Interviewer: The target is a DUF2267 domain-containing protein from Halobacteria: MQYDDVIGEVQHGAQLDSREAALSISRATLTTLSERIQPGEAENLGAQLPEELGRFLEDVDDVERFEFEEFIDRVSERSEVGEDDRADAAFHAQIVMEVVTEAVEPGAIDDVRDQLPTDEGYGDLFELAEQEESPR

The starting binder is a nanobody: EVQLVESGGGLVQPGGSLTLSCAASGFTVSKYRMAWYRQAPGKKRELVAAIFIAGYAVYMDSVKGRFTISRDNAKNSVYLQMNSLRAEDTAVYYCARYVFGQGGIGSWGQGTLVTVSS

Predicted starting complex, target first:
Amino acid sequence: MQYDDVIGEVQHGAQLDSREAALSISRATLTTLSERIQPGEAENLGAQLPEELGRFLEDVDDVERFEFEEFIDRVSERSEVGEDDRADAAFHAQIVMEVVTEAVEPGAIDDVRDQLPTDEGYGDLFELAEQEESPR
Amino acid sequence: EVQLVESGGGLVQPGGSLTLSCAASGFTVSKYRMAWYRQAPGKKRELVAAIFIAGYAVYMDSVKGRFTISRDNAKNSVYLQMNSLRAEDTAVYYCARYVFGQGGIGSWGQGTLVTVSS
């Protein structure tokens, strides 16, 4: 998928008023993800995304093993889409990951998921993408 | 045919409680992210609570601790338990189903009015 396609799908899926808002939540989500997973998997995932987005997965200096609540806190703090409600941050992160899952090969997503807990929270971050019949 | 039917709205005093119900037909609620939205007069529709497929529930900050979203798969229904109601909770409440690949909310109910007034 090209940059405009990814951002357009994020904007539409998250029901955002602008493409700038869609970029903001995409950056917030991918930057936070890059801090949670090993650099090799982050780089592999980023290489399959448009360069404008993939770069957020390649500039990581610090990797930490934080729980999903901290993931959402970081996404919320980094988002520029108005009020930083935790419900909105969780929703936005899931939408971004659904679009990313569509845009990359399944193996890249599987490698990321292998580094995360599989229960509620991180498990739900990817669950809708697996439930969807592969629309093309 | 996909249908969502909300019920349980009404007039309630501040500090009171209500339970909203959303009866779904034409699909299985446990296979979708389900949500409650609300819209007060002159305001944009806002997300109140959602329950994800694996069961993670999220709430807007102003209702966290007071509202609980749940689902009953045997009844194919979603609920919103609202406790400690305040005047600012006055709105029309909508049940919604998210469908990936259709750009967000794929289905809405007709809404149920909640009025919190002394």

How does it sit?

Designer: All structures and outcomes here are computed, and no measurement confirms which way binding moves. Numbering is sequential along each chain rather than by an antibody scheme. The binder's CDR2 loop lies against target helices, with backbone hydrogen bonds to the target's Asp124. In CDR3, Tyr98 and Phe100 cover a patch including the target's Phe91, Ile95 and Leu128. CDR1 and the framework also make contact.

Interviewer: What does Tyr56 to Phe do?

Designer: This CDR2 tyrosine rests on the target's Phe68 and Gly121 and hydrogen-bonds to Glu69 and, through its backbone, Asp124. The design ranks lower. It has no reliable pose, but the missing hydroxyl probably matters, since the ring remains.

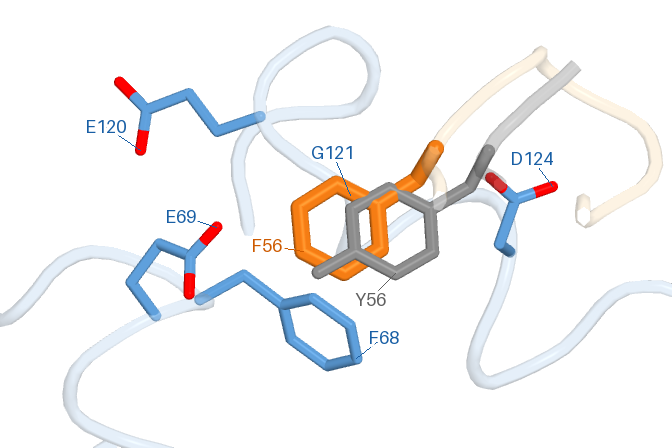
Tyr56 to Phe near Phe68 and Glu69, with the old side chain gray, the new one orange and target residues blue. The close-ups each come from a single predicted structure, whose polar contacts are dashed; the discussion ignores those that don't recur across predictions.

Interviewer: And Lys31 to Asn, in CDR1?

Designer: The lysine only grazes the target's Gln131. Computed binding goes down. The new pose is uncertain, and that faint contact does not explain the loss.

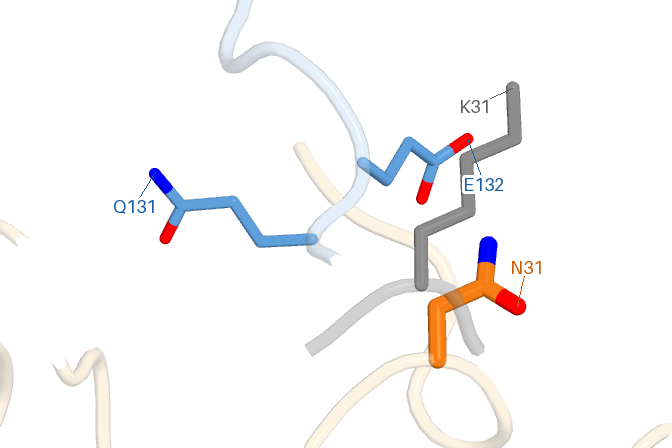
Lys31 to Asn beside the target's Gln131 and Glu132.

Interviewer: What about Tyr98 to Phe?

Designer: The tyrosine lies against the target's Phe91, Ile95, Leu128 and Glu98, hydrogen-bonding to that glutamate. The modelled interface deteriorates sharply. No dependable pose emerges, but this partly polar patch seems to favor a ring with a hydroxyl.

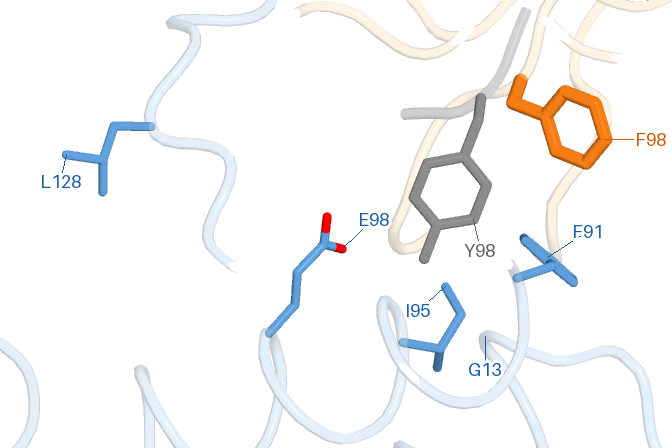
Tyr98 to Phe among the target's Phe91, Ile95, Glu98 and Leu128.

Interviewer: How does Tyr56 to Glu fare?

Designer: This replaces the ring that meets the target's Phe68 and Gly121. It is expected to hurt badly. The binder cannot be placed with confidence, but the change likely sacrifices packing and brings negative charge near the target's Glu69 and Asp124.

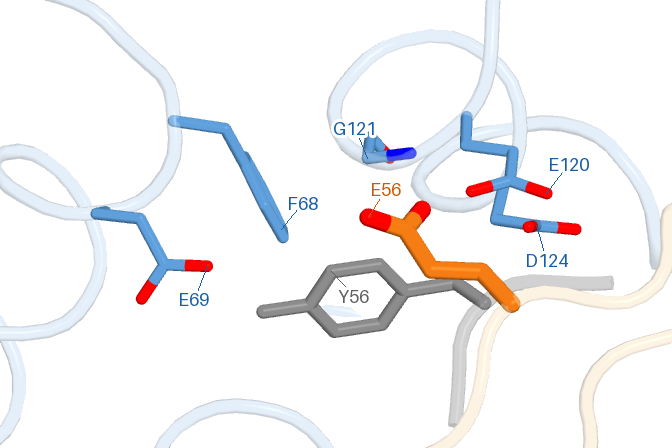
Tyr56 to Glu, laid onto the earlier pose, near the target's Phe68, Glu69 and Asp124.

Interviewer: And Gly101 to Leu, in CDR3?

Designer: The glycine has no consistent partner. The ranking is about the same, so the starting design remains the baseline. Leucine reaches the target's Gln131, while the binder's Phe100 trades the target's Leu128 for Val99. The gains and losses may cancel.

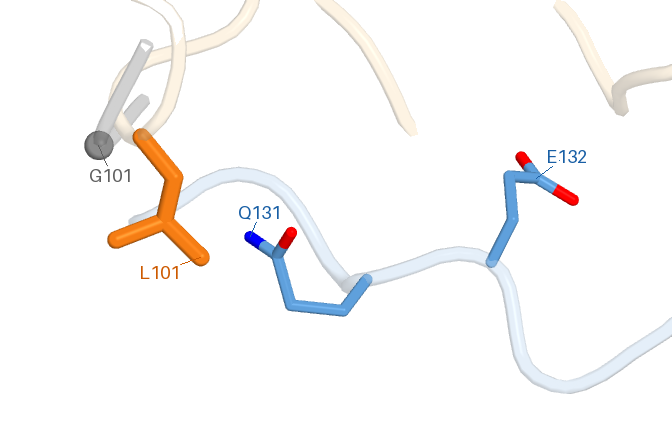
Gly101 to Leu beside the target's Gln131 and Glu132.

Interviewer: What happens with Ile53 to Phe?

Designer: This CDR2 isoleucine sits against the target's Glu127 and Gln131. The design ranks far lower. Without a trustworthy pose, I can only suggest that the larger, rigid ring fits poorly there.

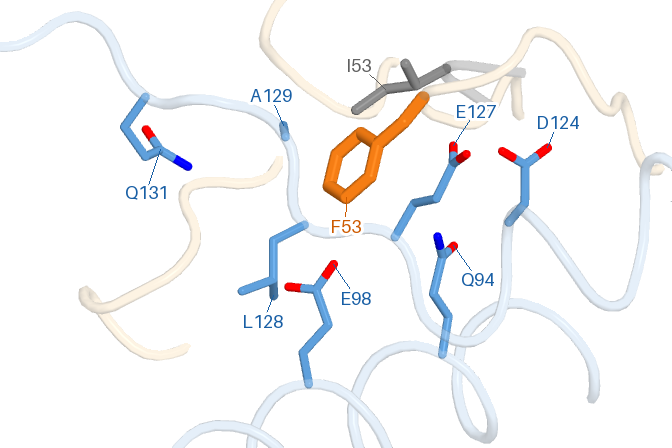
Ile53 to Phe near the target's Glu127, Leu128 and Gln131.

Interviewer: And Gln102 to Pro?

Designer: The glutamine, in CDR3, brushes the target's His12. The modelled interface improves, and this becomes the baseline. Proline meets the target's Pro135, and the binder's Tyr98 moves its hydrogen bond from the target's Glu98 to the Gly13 backbone. The binder's Phe100 exchanges the target's Leu128 for Ile95. Proline's restricted backbone may reshape the loop favorably.

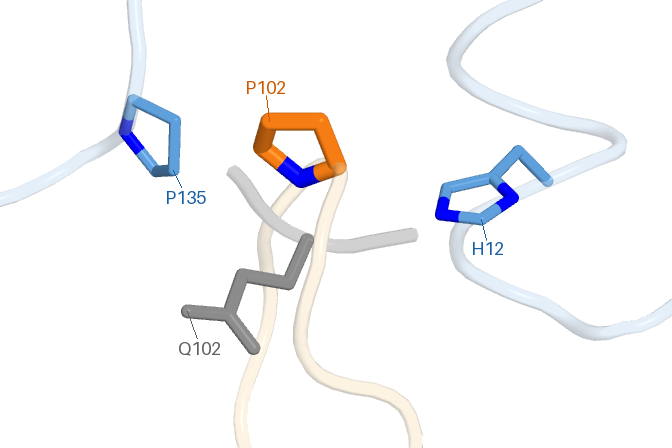
Gln102 to Pro with the target's His12 and Pro135.

Interviewer: What does Arg33 to Asn do?

Designer: This CDR1 arginine leans on the target's Phe91. Computed binding goes up greatly, and the change joins Pro102 in the baseline. Asparagine hydrogen-bonds to the target's Gln94. The binder shifts, bringing its framework Tyr37 and Leu47 onto the target's Asp85, though its Tyr56 loses the hydrogen bond to Glu69. The shorter polar side chain probably permits better overall seating.

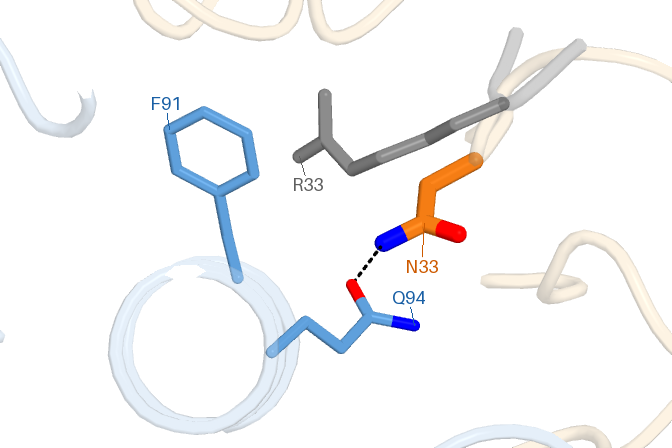
Arg33 to Asn with the target's Phe91 and Gln94.

Interviewer: How about Val58 to Ala?

Designer: In the baseline, this CDR2 valine contacts the target's Arg86. The design ranks lower. Alanine meets the target's Ala87 instead, and the binder moves, taking Tyr37 and Leu47 off the target's Asp85. Valine's bulk may support the baseline pose.

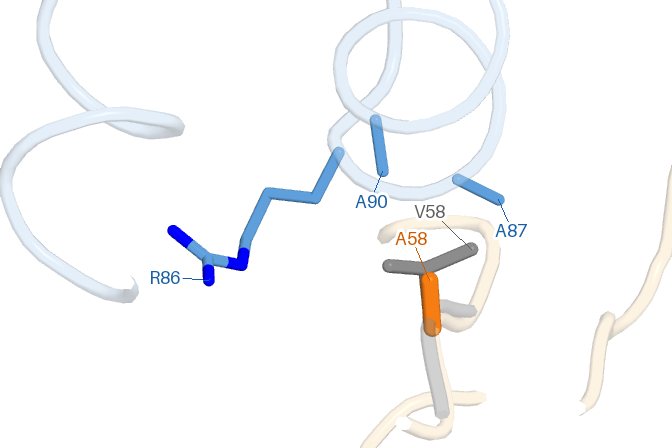
Val58 to Ala, with the old binder laid onto the new pose, near the target's Arg86 and Ala87.

Interviewer: And Tyr32 to Ile?

Designer: This CDR1 tyrosine makes no persistent target contact. The change is expected to hurt considerably. Isoleucine skims the target's Glu130, the pose shifts, and the framework contacts with the target's Asp85 disappear. The tyrosine may act indirectly, by shaping its loop.

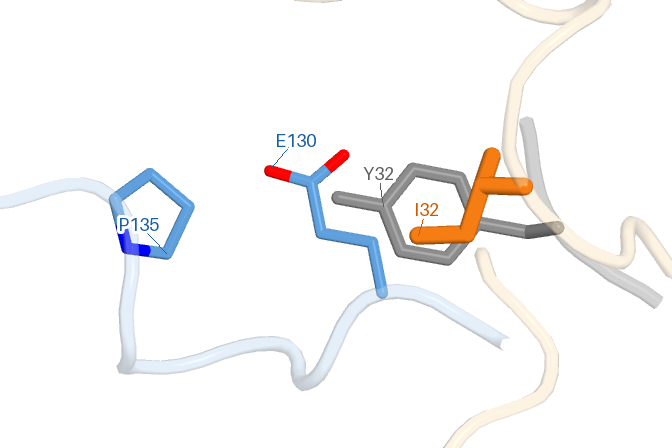
Tyr32 to Ile with the target's Glu130 and Pro135.

Interviewer: What comes of Pro102 to Thr?

Designer: The proline's backbone now hydrogen-bonds to the target's Gln15. The design ranks higher, so the baseline carries Thr102 with Asn33. Threonine only lightly contacts the target's Gly13 and Gln15, which does not explain the gain. Proline's rigidity is apparently unnecessary here.

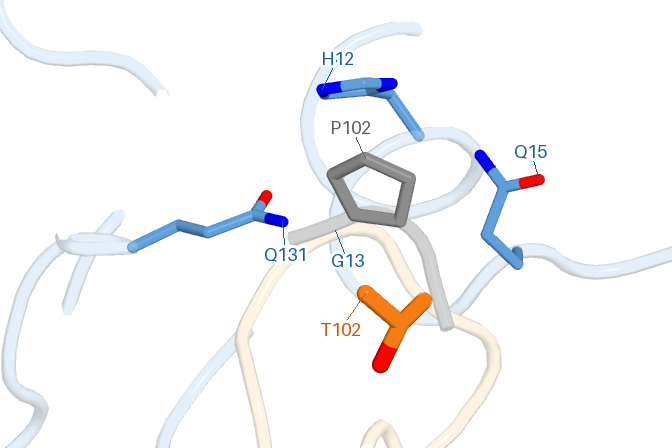
Pro102 to Thr near the target's His12, Gly13 and Gln15.

Interviewer: And Ala54 to Leu, in CDR2?

Designer: Alanine nestles against the target's Asp124 and makes a backbone hydrogen bond to it. The modelled interface deteriorates. Leucine keeps those contacts and adds the target's Glu120, Gly123 and Glu127, but the binder moves and its Tyr37 leaves the target's Asp85. Extra bulk here seems to cost contacts elsewhere.

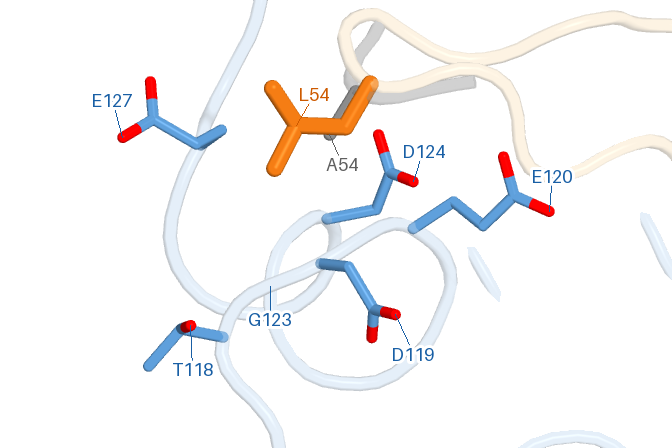
Ala54 to Leu among the target's Glu120, Gly123, Asp124 and Glu127.

Interviewer: What about Tyr32 to Arg?

Designer: In this baseline, the tyrosine grazes the target's Ala129, Gln131 and Glu132. Computed binding goes down steeply. Arginine just reaches the target's Gln131, and the shifted framework loses its contacts with the target's Asp85. Positive charge appears not to replace the ring, even beside an acidic stretch.

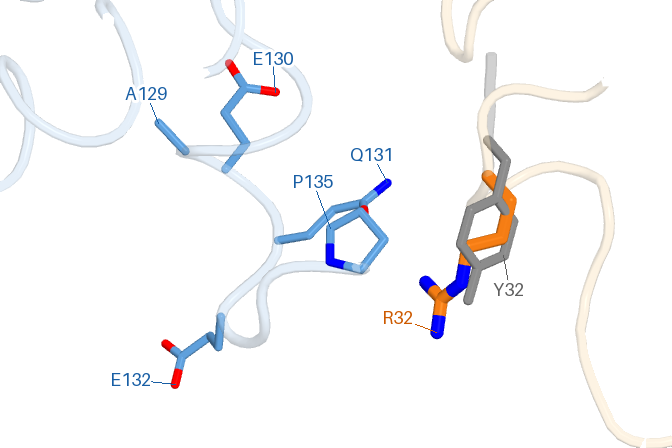
Tyr32 to Arg near the target's Ala129, Gln131 and Glu132.

Interviewer: How does Gly103 to Ser fare?

Designer: This CDR3 glycine lightly touches the target's Ala14 and Gln15. Computed binding is essentially unchanged, and the baseline keeps glycine. Serine makes the same faint contacts, suggesting there is room for a small side chain but little for it to do.

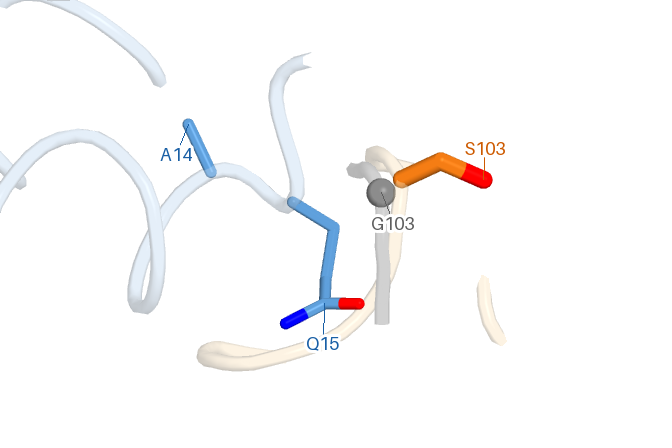
Gly103 to Ser beside the target's Ala14 and Gln15.

Interviewer: And Tyr32 to Asn?

Designer: The tyrosine again has only glancing contact with the target's Ala129, Gln131 and Glu132. The design ranks much lower. Asparagine brushes the target's Glu130, and the binder's Tyr37 and Leu47 come away from the target's Asp85. Hydrophobic, charged and polar replacements all behave alike, so the aromatic ring plausibly supports the loop's shape.

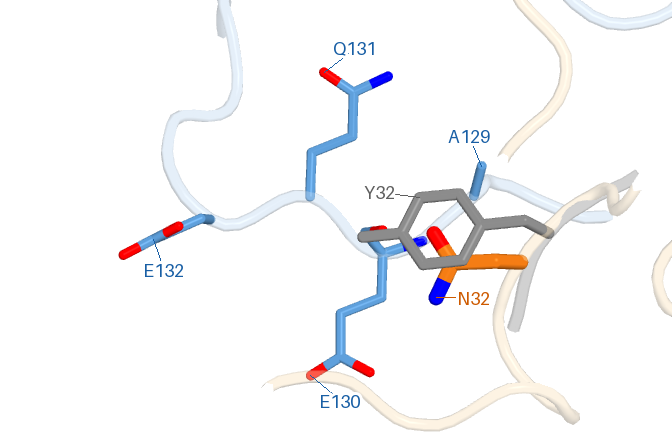
Tyr32 to Asn near the target's Ala129, Glu130, Gln131 and Glu132.

Interviewer: Which design comes out best overall?

Designer: The one carrying Arg33 to Asn and Gln102 to Thr: EVQLVESGGGLVQPGGSLTLSCAASGFTVSKYNMAWYRQAPGKKRELVAAIFIAGYAVYMDSVKGRFTISRDNAKNSVYLQMNSLRAEDTAVYYCARYVFGTGGIGSWGQGTLVTVSS

It ranks far higher than the start, and its interface is predicted with confidence.

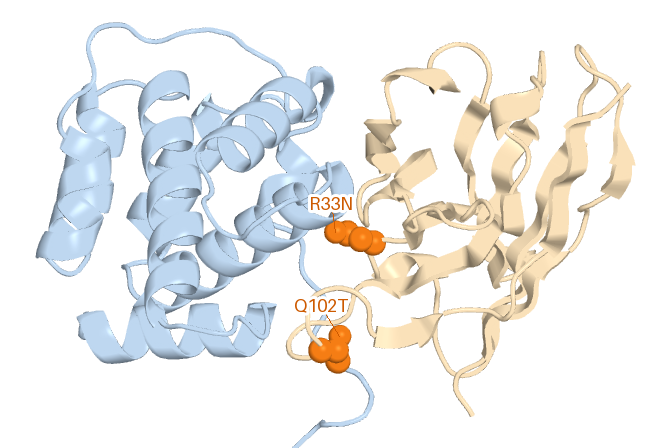
The final complex, with the target pale blue, the binder pale orange and the changed side chains, Asn33 and Thr102, as orange spheres.

Interviewer: What does this target want from a binder?

Designer: The predictions favor aromatic side chains against its helices, with hydrogen bonds alongside. In the final model, the binder's Phe52 and Tyr56 cover the target's Phe68, Tyr98 meets the target's Phe91 and hydrogen-bonds to Asp88, and Phe100 lies on the target's Ile95 and Leu128. Tyrosine is preferred to phenylalanine at both 56 and 98. The CDR2 backbone hydrogen-bonds to the target's Asp124, and that loop does best with isoleucine at 53, a small alanine at 54 and valine at 58.

They also favor a short polar asparagine at binder position 33, facing the target's Gln94, in a pose that sets framework Tyr37 and Leu47 on the target's Asp85. Threonine is the preferred residue of those tried at 102, while the changes at 101 and 103 make little difference.

The predictions argue against negative charge at 56, more bulk at 53 or 54, trimming Val58, asparagine at 31, and replacing Tyr32, however little that residue touches the target.